A helical minibinder against HisH from Synechococcus

Our target is HisH from Synechococcus sp., the subunit of imidazole glycerol phosphate synthase that releases ammonia from glutamine during histidine biosynthesis.

Here is its sequence: MGLNLGVIDYGMGNLHSVGKALERLGEQAVLVQGPEDLKSVDALILPGVGSFDPAIENLRATGLIPHLKDWGNNNRPLLGICLGLQLLFERSDEGSKDGLGLFQGAVERLQSHPNERIPHMGWAPLTVERNCPLLHSDDPTPWVYFVHSYAAVPLNSSVLAATAAYGNAAVTAMVWSGRIGACQFHPEKSSAAGEAMLKRWLHWLHQGAEPVH

The site we care about brings together three kinds of structure. The target's strands contribute W123, P125 and W143, its loops contribute P140, T141 and S191, and a helical stretch adds A192, A193, E195 and A196.

The binder is a 64-residue miniprotein, and it starts out like this: PSEELLQEFREIVIQMVKKYGGDLAVLEKAYQQLKAQWLTEYGQDPELERRFNQIYEEVKAEYQ

Here is the predicted structure of the unmutated complex.
């Protein structure tokens, strides 16, 4: 049996880049635009660019929010990308709407630091905090592409899988719990490192998606 | 090798030199890891490797 991937289309993402990255890796994904589209889907990608509140409103209009919460409660495979990572948290300082709450904590605006810009934009190396289906500590240090003004602050640091240096602090780059994970950077736009991460995630799915704790 | 690929590589090397340029041993190690990863993904082509090394030397000269 093949793996049925879904990419959530709620009007707030560059789905073309995600689709192309999956196609290069030999995978085809269906668009998930409403609850009926979830019936045969084994794993989800929640992409996104733009602002928090419009994204939540668009997602609400699809009818998917309660189903995505159930997806998370049932520990089914889900990968959030960029804004999609932020939507998985409980709230964001960027807006006033509730997030999906699959991860405890909030999204906060990046603090100003000498020699750092807001938005945090460009290539940066990751620090691996623990292994996950996207990245292993034995891999060459990945350099990935960031473009964000807000970053997640998980309530429980045990979900941190990777961070990036930002000024004299670290910002969340990747979170993982069980079968639910997300990255703040864009793996579909991160050249060799991003493609390697997506390839690992797909391999992990094909191997039965054993939960990571 | 496409000019788009080389420009992306250059952007990474610029940030790498800005981050690690104060310690040549750290910079060289980071560069060799980056180059190895990219050659693995995009092909073990001697011409591509020469272009990567050229970019690295140019960026070191410009940003150090």
């Amino acid at each position: 049996m093949g793996l049925n991937l879904g990419v959530i289309d709620y009007g707030m993402g560059n789905l073309h880049s995600v689709g192309k990255a999956l196609e290069r890796l030999g995978e085809q994904a269906v668009l998930v635009q409403g609850p009926e589209d979830l019936k045969s889907v084994d794993a989800l990608i929640l992409p996104g660019v733009g602002s928090f509140d419009p994204a939540i409103e668009n997602l609400r209009a699809t009818g998917l929010i309660p189903h995505l919460k159930d997806w998370g409660n049932n520990n089914r495979p889900l990968l959030g990308i960029c804004l999609g990572l932020q939507l998985l948290f409980e709230r964001s300082d960027e807006g006033s709407k509730d997030g999906l709450g699959l991860f405890q904590g909030a999204v906060e605006r990046l603090q100003s630091h000498p020699n750092e810009r807001i938005p945090h934009m460009g290539w940066a190396p990751l620090t691996v905090e623990r292994n996950c289906p996207l990245l292993h500590s034995d891999d060459p240090t990945p350099w990935v592409y960031f473009v964000h003004s807000y970053a997640a602050v998980p309530l429980n640091s045990s979900v941190l899988a990777a961070t990036a240096a930002y000024g004299n602090a670290a910002v969340t780059a990747m979170v993982w719990s069980g079968r639910i994970g997300a990255c703040q950077f864009h793996p579909e736009k991160s050249s060799a490192a991003g493609e390697a991460m997506l390839k690992r995630w797909l391999h992990w799915l094909h191997q039965g998606a054993e939960p990571v704790h | 090798p496409s000019e788009e690929l080389l420009q992306e590589f250059r952007e990474i090397v610029i940030q790498m030199v800005k981050k690690y340029g104060g310690d040549l041993a750290v910079l060289e190690k980071a560069y060799q890891q980056l180059k190895a990863q990219w050659l693995t993904e995009y092909g073990q082509d001697p011409e591509l490797e020469r272009r990567f090394n050229q970019i690295y030397e140019e960026v070191k000269a410009e940003y150090q």

Nothing here has been tested at the bench: the structures and all changes in binding are computed predictions. The starting design cannot be placed on the target with any confidence. We compare each variant with the parent sequence, meaning the best design so far, and a mutation is carried forward only if it improves on that parent.

Let's begin in the binder's helix 2 with E41I, which is predicted to bind more weakly than the parent sequence. The mutation trades a negatively charged glutamate for a branched hydrocarbon. Neither version settles into a reliable position on the target, so we have no contacts to explain the difference, and we keep the starting design.

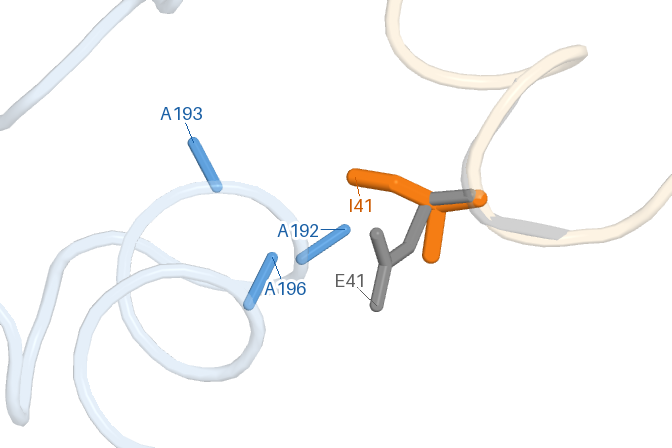
E41I near target A192, A193 and A196, with the parent binder laid onto the variant's pose, the old side chain in gray, the new one in orange and target residues in blue. Throughout, dashed lines are the polar contacts of just the one model drawn; the discussion ignores those that don't recur across predictions.

Over in helix 1, we have K19A. Predicted binding is reduced. Alanine removes the lysine's positive charge and most of its carbon chain, but the binder's placement is uncertain both before and after, and we cannot say which loss matters.

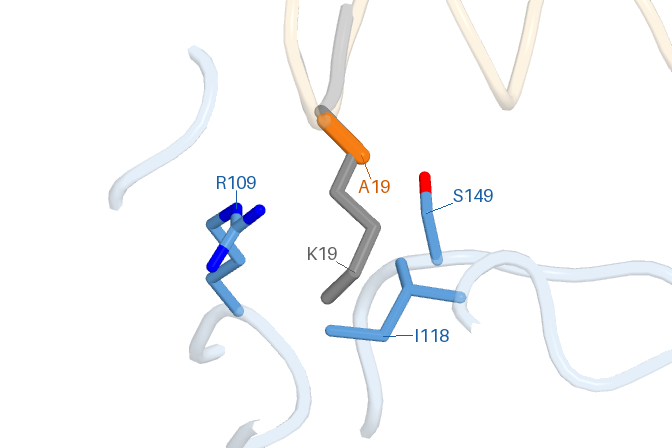
K19A with target R109, I118 and S149, the parent binder superimposed on the variant's pose.

At the same position, K19W is also predicted to bind more weakly. Tryptophan offers a broad aromatic surface, yet the model still finds no convincing way to dock the binder. Both a small and a large replacement fall short of lysine, for reasons these structures cannot tell us.

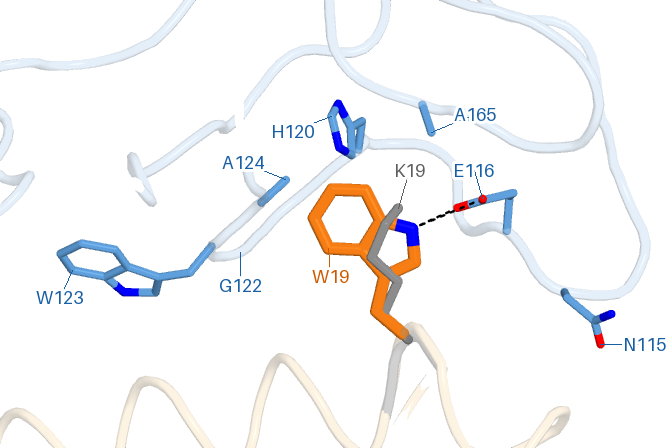
K19W among target residues including H120, W123 and A165, with the parent binder overlaid on the variant's pose.

Now take E41V, in helix 2. Predicted binding is improved, and the binder adopts a well-defined position, with its V41 resting against target A192. A small hydrophobic side chain is a natural partner for an alanine methyl group, and losing the glutamate may also relieve repulsion from target E195. Charge cannot be the whole story, though, because isoleucine removes it too and does not help. Valine is one carbon smaller, so size probably matters as well. E41V becomes part of the parent sequence.

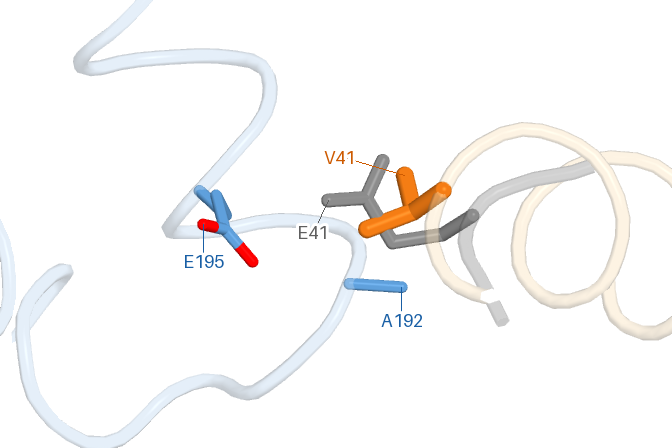
E41V beside target A192 and E195.

From that parent we make I12W, in helix 1, and the variant is predicted to bind far more weakly. The binder's I12 lies against both target tryptophans, W123 and W143, a good setting for an aliphatic side chain. With a tryptophan of its own there, the binder no longer docks reliably. The likely reading is that the double ring is too large for the space isoleucine fills.

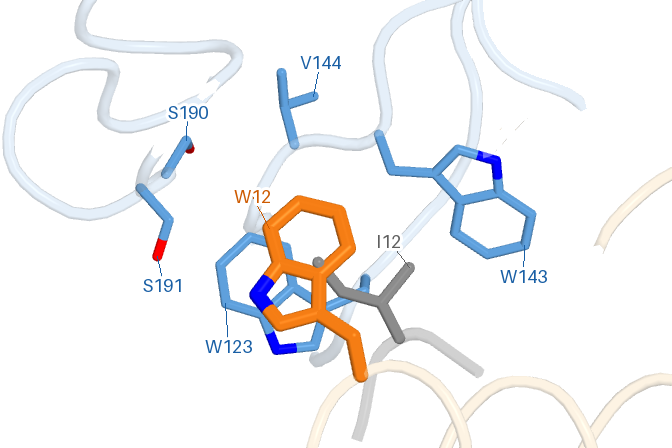
I12W with target W123, W143, V144, S190 and S191.

What about K19G? Predicted binding is greatly reduced. In this parent we can see what the lysine does: it leans on target P125, presumably through the hydrocarbon part of its side chain. Glycine has nothing to put there and tends to destabilize helices, and the variant's placement becomes uncertain. Taken with alanine and tryptophan, this suggests that the position suits a long, flexible side chain.

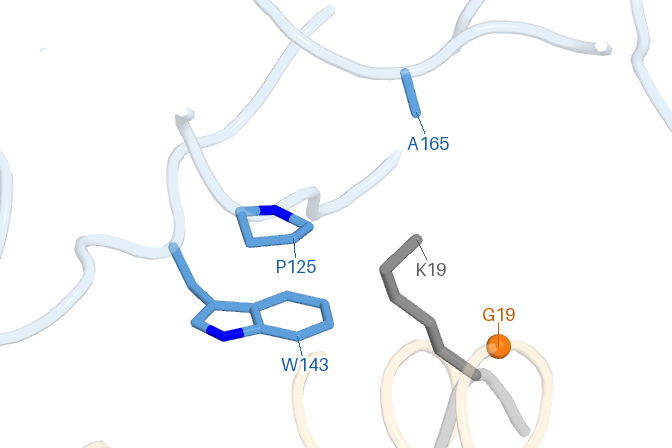
K19G with target P125, W143 and A165.

One turn back along helix 1, M16H is predicted to bind much more weakly. The parent's methionine sits against target W143, whereas the histidine variant gives no trustworthy arrangement of the two proteins. Methionine is flexible and nonpolar, and it can mold itself to an aromatic ring. A rigid, more polar imidazole is probably a poor substitute.

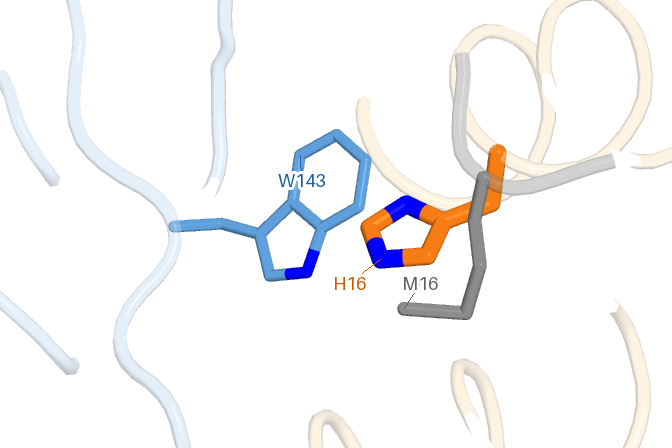
M16H next to target W143.

We cross to helix 2 for Q33F, where predicted binding is sharply reduced. The binder's Q33 only grazes the target loop at P140 and T141, and with phenylalanine the model loses confidence in the complex. Such a light contact does not explain so large an effect. We keep the glutamine.

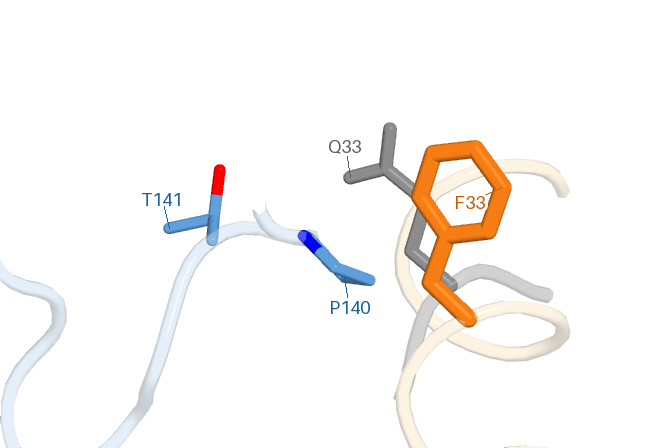
Q33F by the target loop residues P140 and T141.

Next comes E8S, early in helix 1, and this variant is predicted to bind more tightly. The glutamate makes a hydrogen bond to target S191, while the serine merely brushes S191 and W123. Notice that the design improves while giving up a hydrogen bond. Perhaps holding a long, charged side chain at this interface costs more than the bond returns. The parent sequence now carries E8S+E41V.

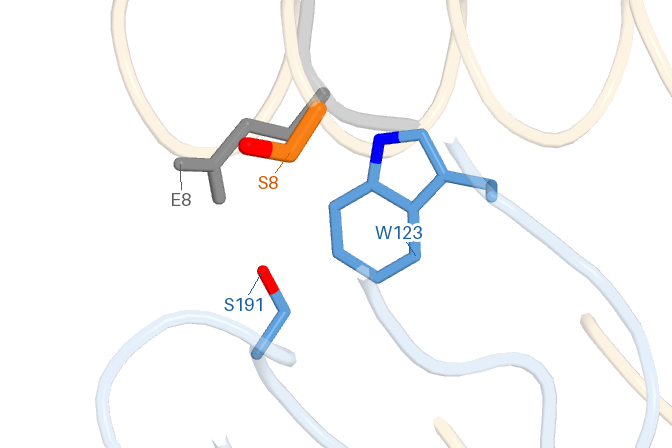
E8S with target W123 and S191.

Back in helix 2, V41L is predicted to bind far more weakly. In the current parent, valine nestles against target A192 and E195; with leucine, there is no dependable docked structure. Leucine is hydrophobic too, but it reaches farther from the backbone. Since isoleucine also fares poorly here, we can infer that this spot has room for a compact side chain and little more.

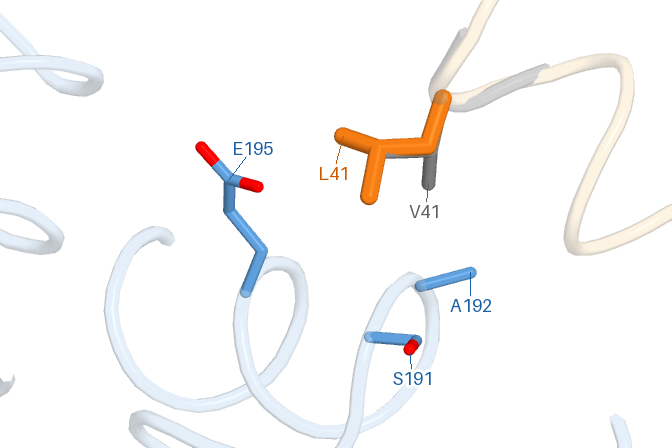
V41L with target S191, A192 and E195.

Consider E11F, in helix 1. Here predicted binding is strongly reduced. The binder's E11 forms a hydrogen bond with target W123, whose ring NH can donate to a carboxylate. Phenylalanine cannot take over that role, and the variant has no clear position on the target. Pairing a ring with a tryptophan may sound attractive, but the polar interaction appears to be worth more at this position.

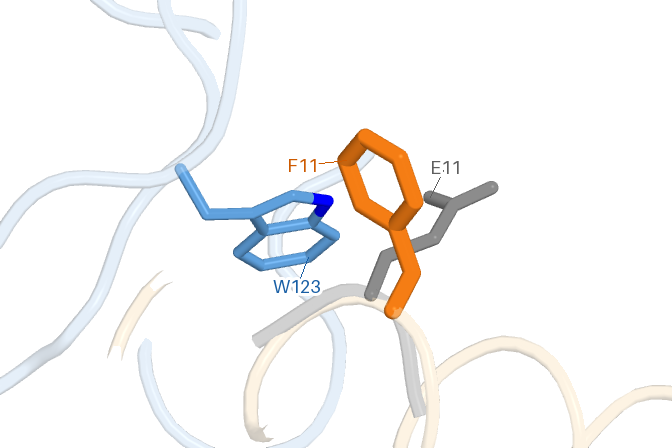
E11F alongside target W123.

With Y42A, in helix 2, the binder is predicted to bind much more weakly. The tyrosine does two jobs in this parent, pressing against target A192 and hydrogen bonding to that residue's backbone. Alanine has neither the ring nor the hydroxyl, which plausibly explains why the docking becomes unreliable. This variant cannot tell us which of the two matters more.

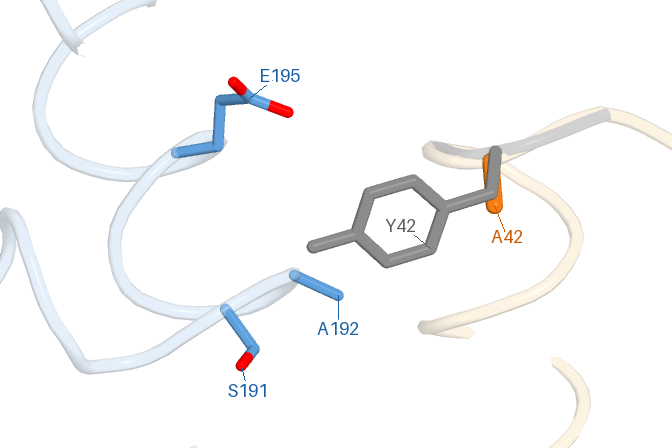
Y42A near target S191, A192 and E195, with the variant laid onto the parent's pose.

Staying in helix 2, we turn to L34F. Predicted binding is again greatly reduced. The leucine makes only glancing contact with target W143, and the phenylalanine variant cannot be placed with confidence. The contacts alone do not account for this. One possibility is that the larger ring disturbs the way the binder's own helices fit together.

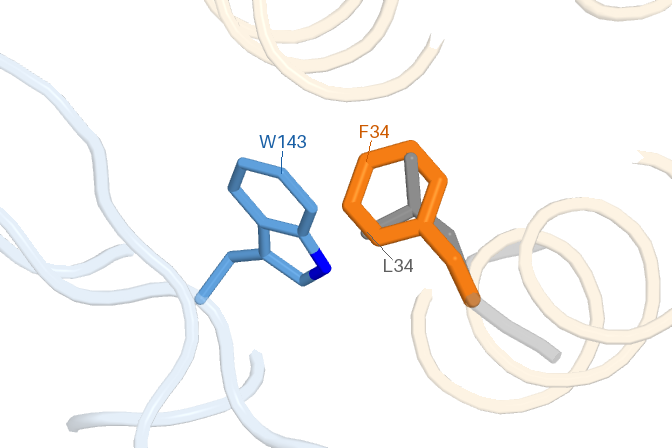
L34F near target W143.

One turn farther along is W38H, which is predicted to bind much more tightly. The tryptophan lies against target S191 and A192. Histidine keeps the contact with A192 and makes a hydrogen bond to S191, and the binder's neighboring Q37 now meets A192 as well. A smaller, more polar ring seems to suit the serine hydroxyl, and it may let helix 2 sit more snugly. We carry it forward, making the parent sequence E8S+W38H+E41V.

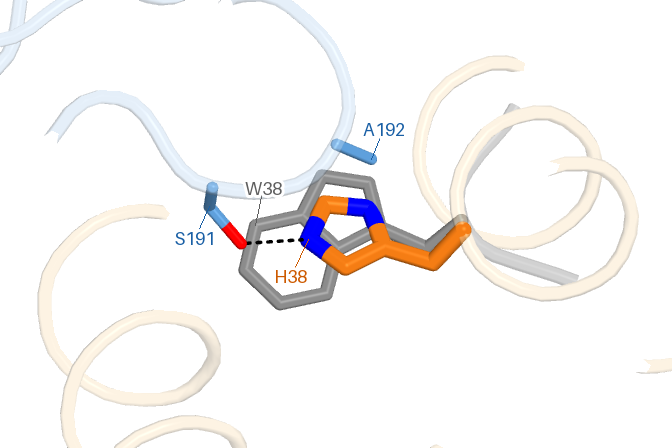
W38H with target S191 and A192.

Next door, we try Q37Y, and predicted binding is reduced. The glutamine rests on target A192 and A193. Tyrosine keeps A193 and reaches P140 and A196, but it gives up A192. Touching more of the target is evidently no guarantee of improvement. The contact with A192 may be the more valuable one, or the ring may simply fit less well, and Q37 stays.

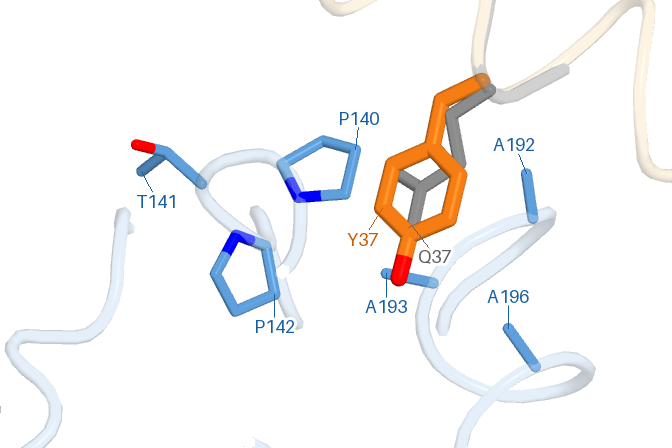
Q37Y among target residues including P140, A192, A193 and A196.

Returning to helix 1, S8T leaves predicted binding essentially unchanged. In this background the serine sits against target W123, and threonine does the same. Elsewhere in the binder, Q15 gains a contact with W123 while E11 loses its hydrogen bond to it, and those shifts may roughly cancel. Either small hydroxyl side chain seems acceptable, and the parent sequence keeps its serine.

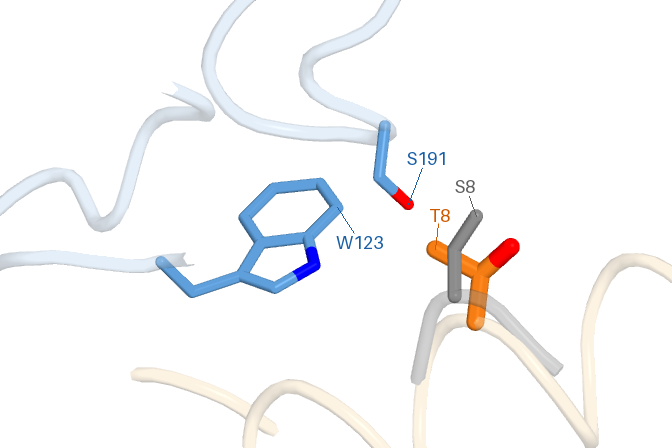
S8T with target W123 and S191.

So the best design of the series is E8S+W38H+E41V. It is predicted to bind far more tightly than the starting design, and its interface is modelled with confidence.

Here is that sequence: PSEELLQSFREIVIQMVKKYGGDLAVLEKAYQQLKAQHLTVYGQDPELERRFNQIYEEVKAEYQ

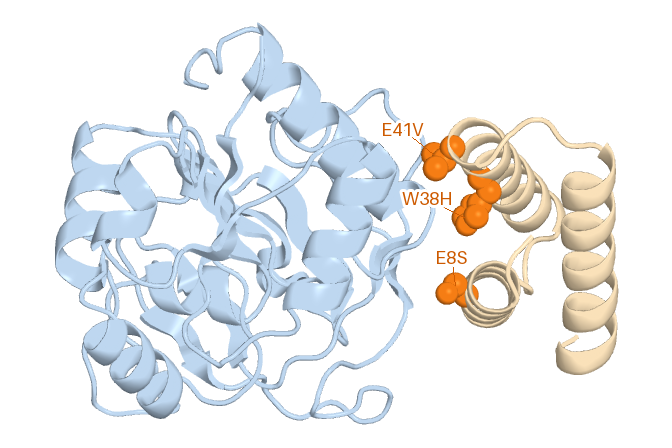
The whole final complex, with the target in pale blue, the binder in pale orange and the side chains changed by E8S+W38H+E41V as orange spheres.

What, then, does this target want from a binder? The predictions favor two helices with different tasks. Helix 1 covers the target's strand residues: the binder's I12 meets both W123 and W143, M16 and Y20 lie on W143, and K19 spans P125 and W143. The favored side chains are a medium-sized aliphatic one at 12, a flexible nonpolar one at 16 and a long one at 19, while Y20 is never varied. Beside target W123, the predictions favor a hydrogen bond acceptor such as glutamate at binder position 11, and a small, uncharged serine or threonine at 8.

Helix 2 gathers around target A192. Here the predictions favor glutamine at binder position 37, a histidine at 38 that can hydrogen bond to target S191, a compact valine at 41 and the full tyrosine at 42. They argue against glutamate at 8 or 41, histidine at 16, and cutting back the side chains at 19 or 42. Above all, they argue against extra bulk: new aromatic rings at 11, 12, 19, 33, 34 and 37 all reduce predicted binding, and at 41 so does a single carbon more than valine has.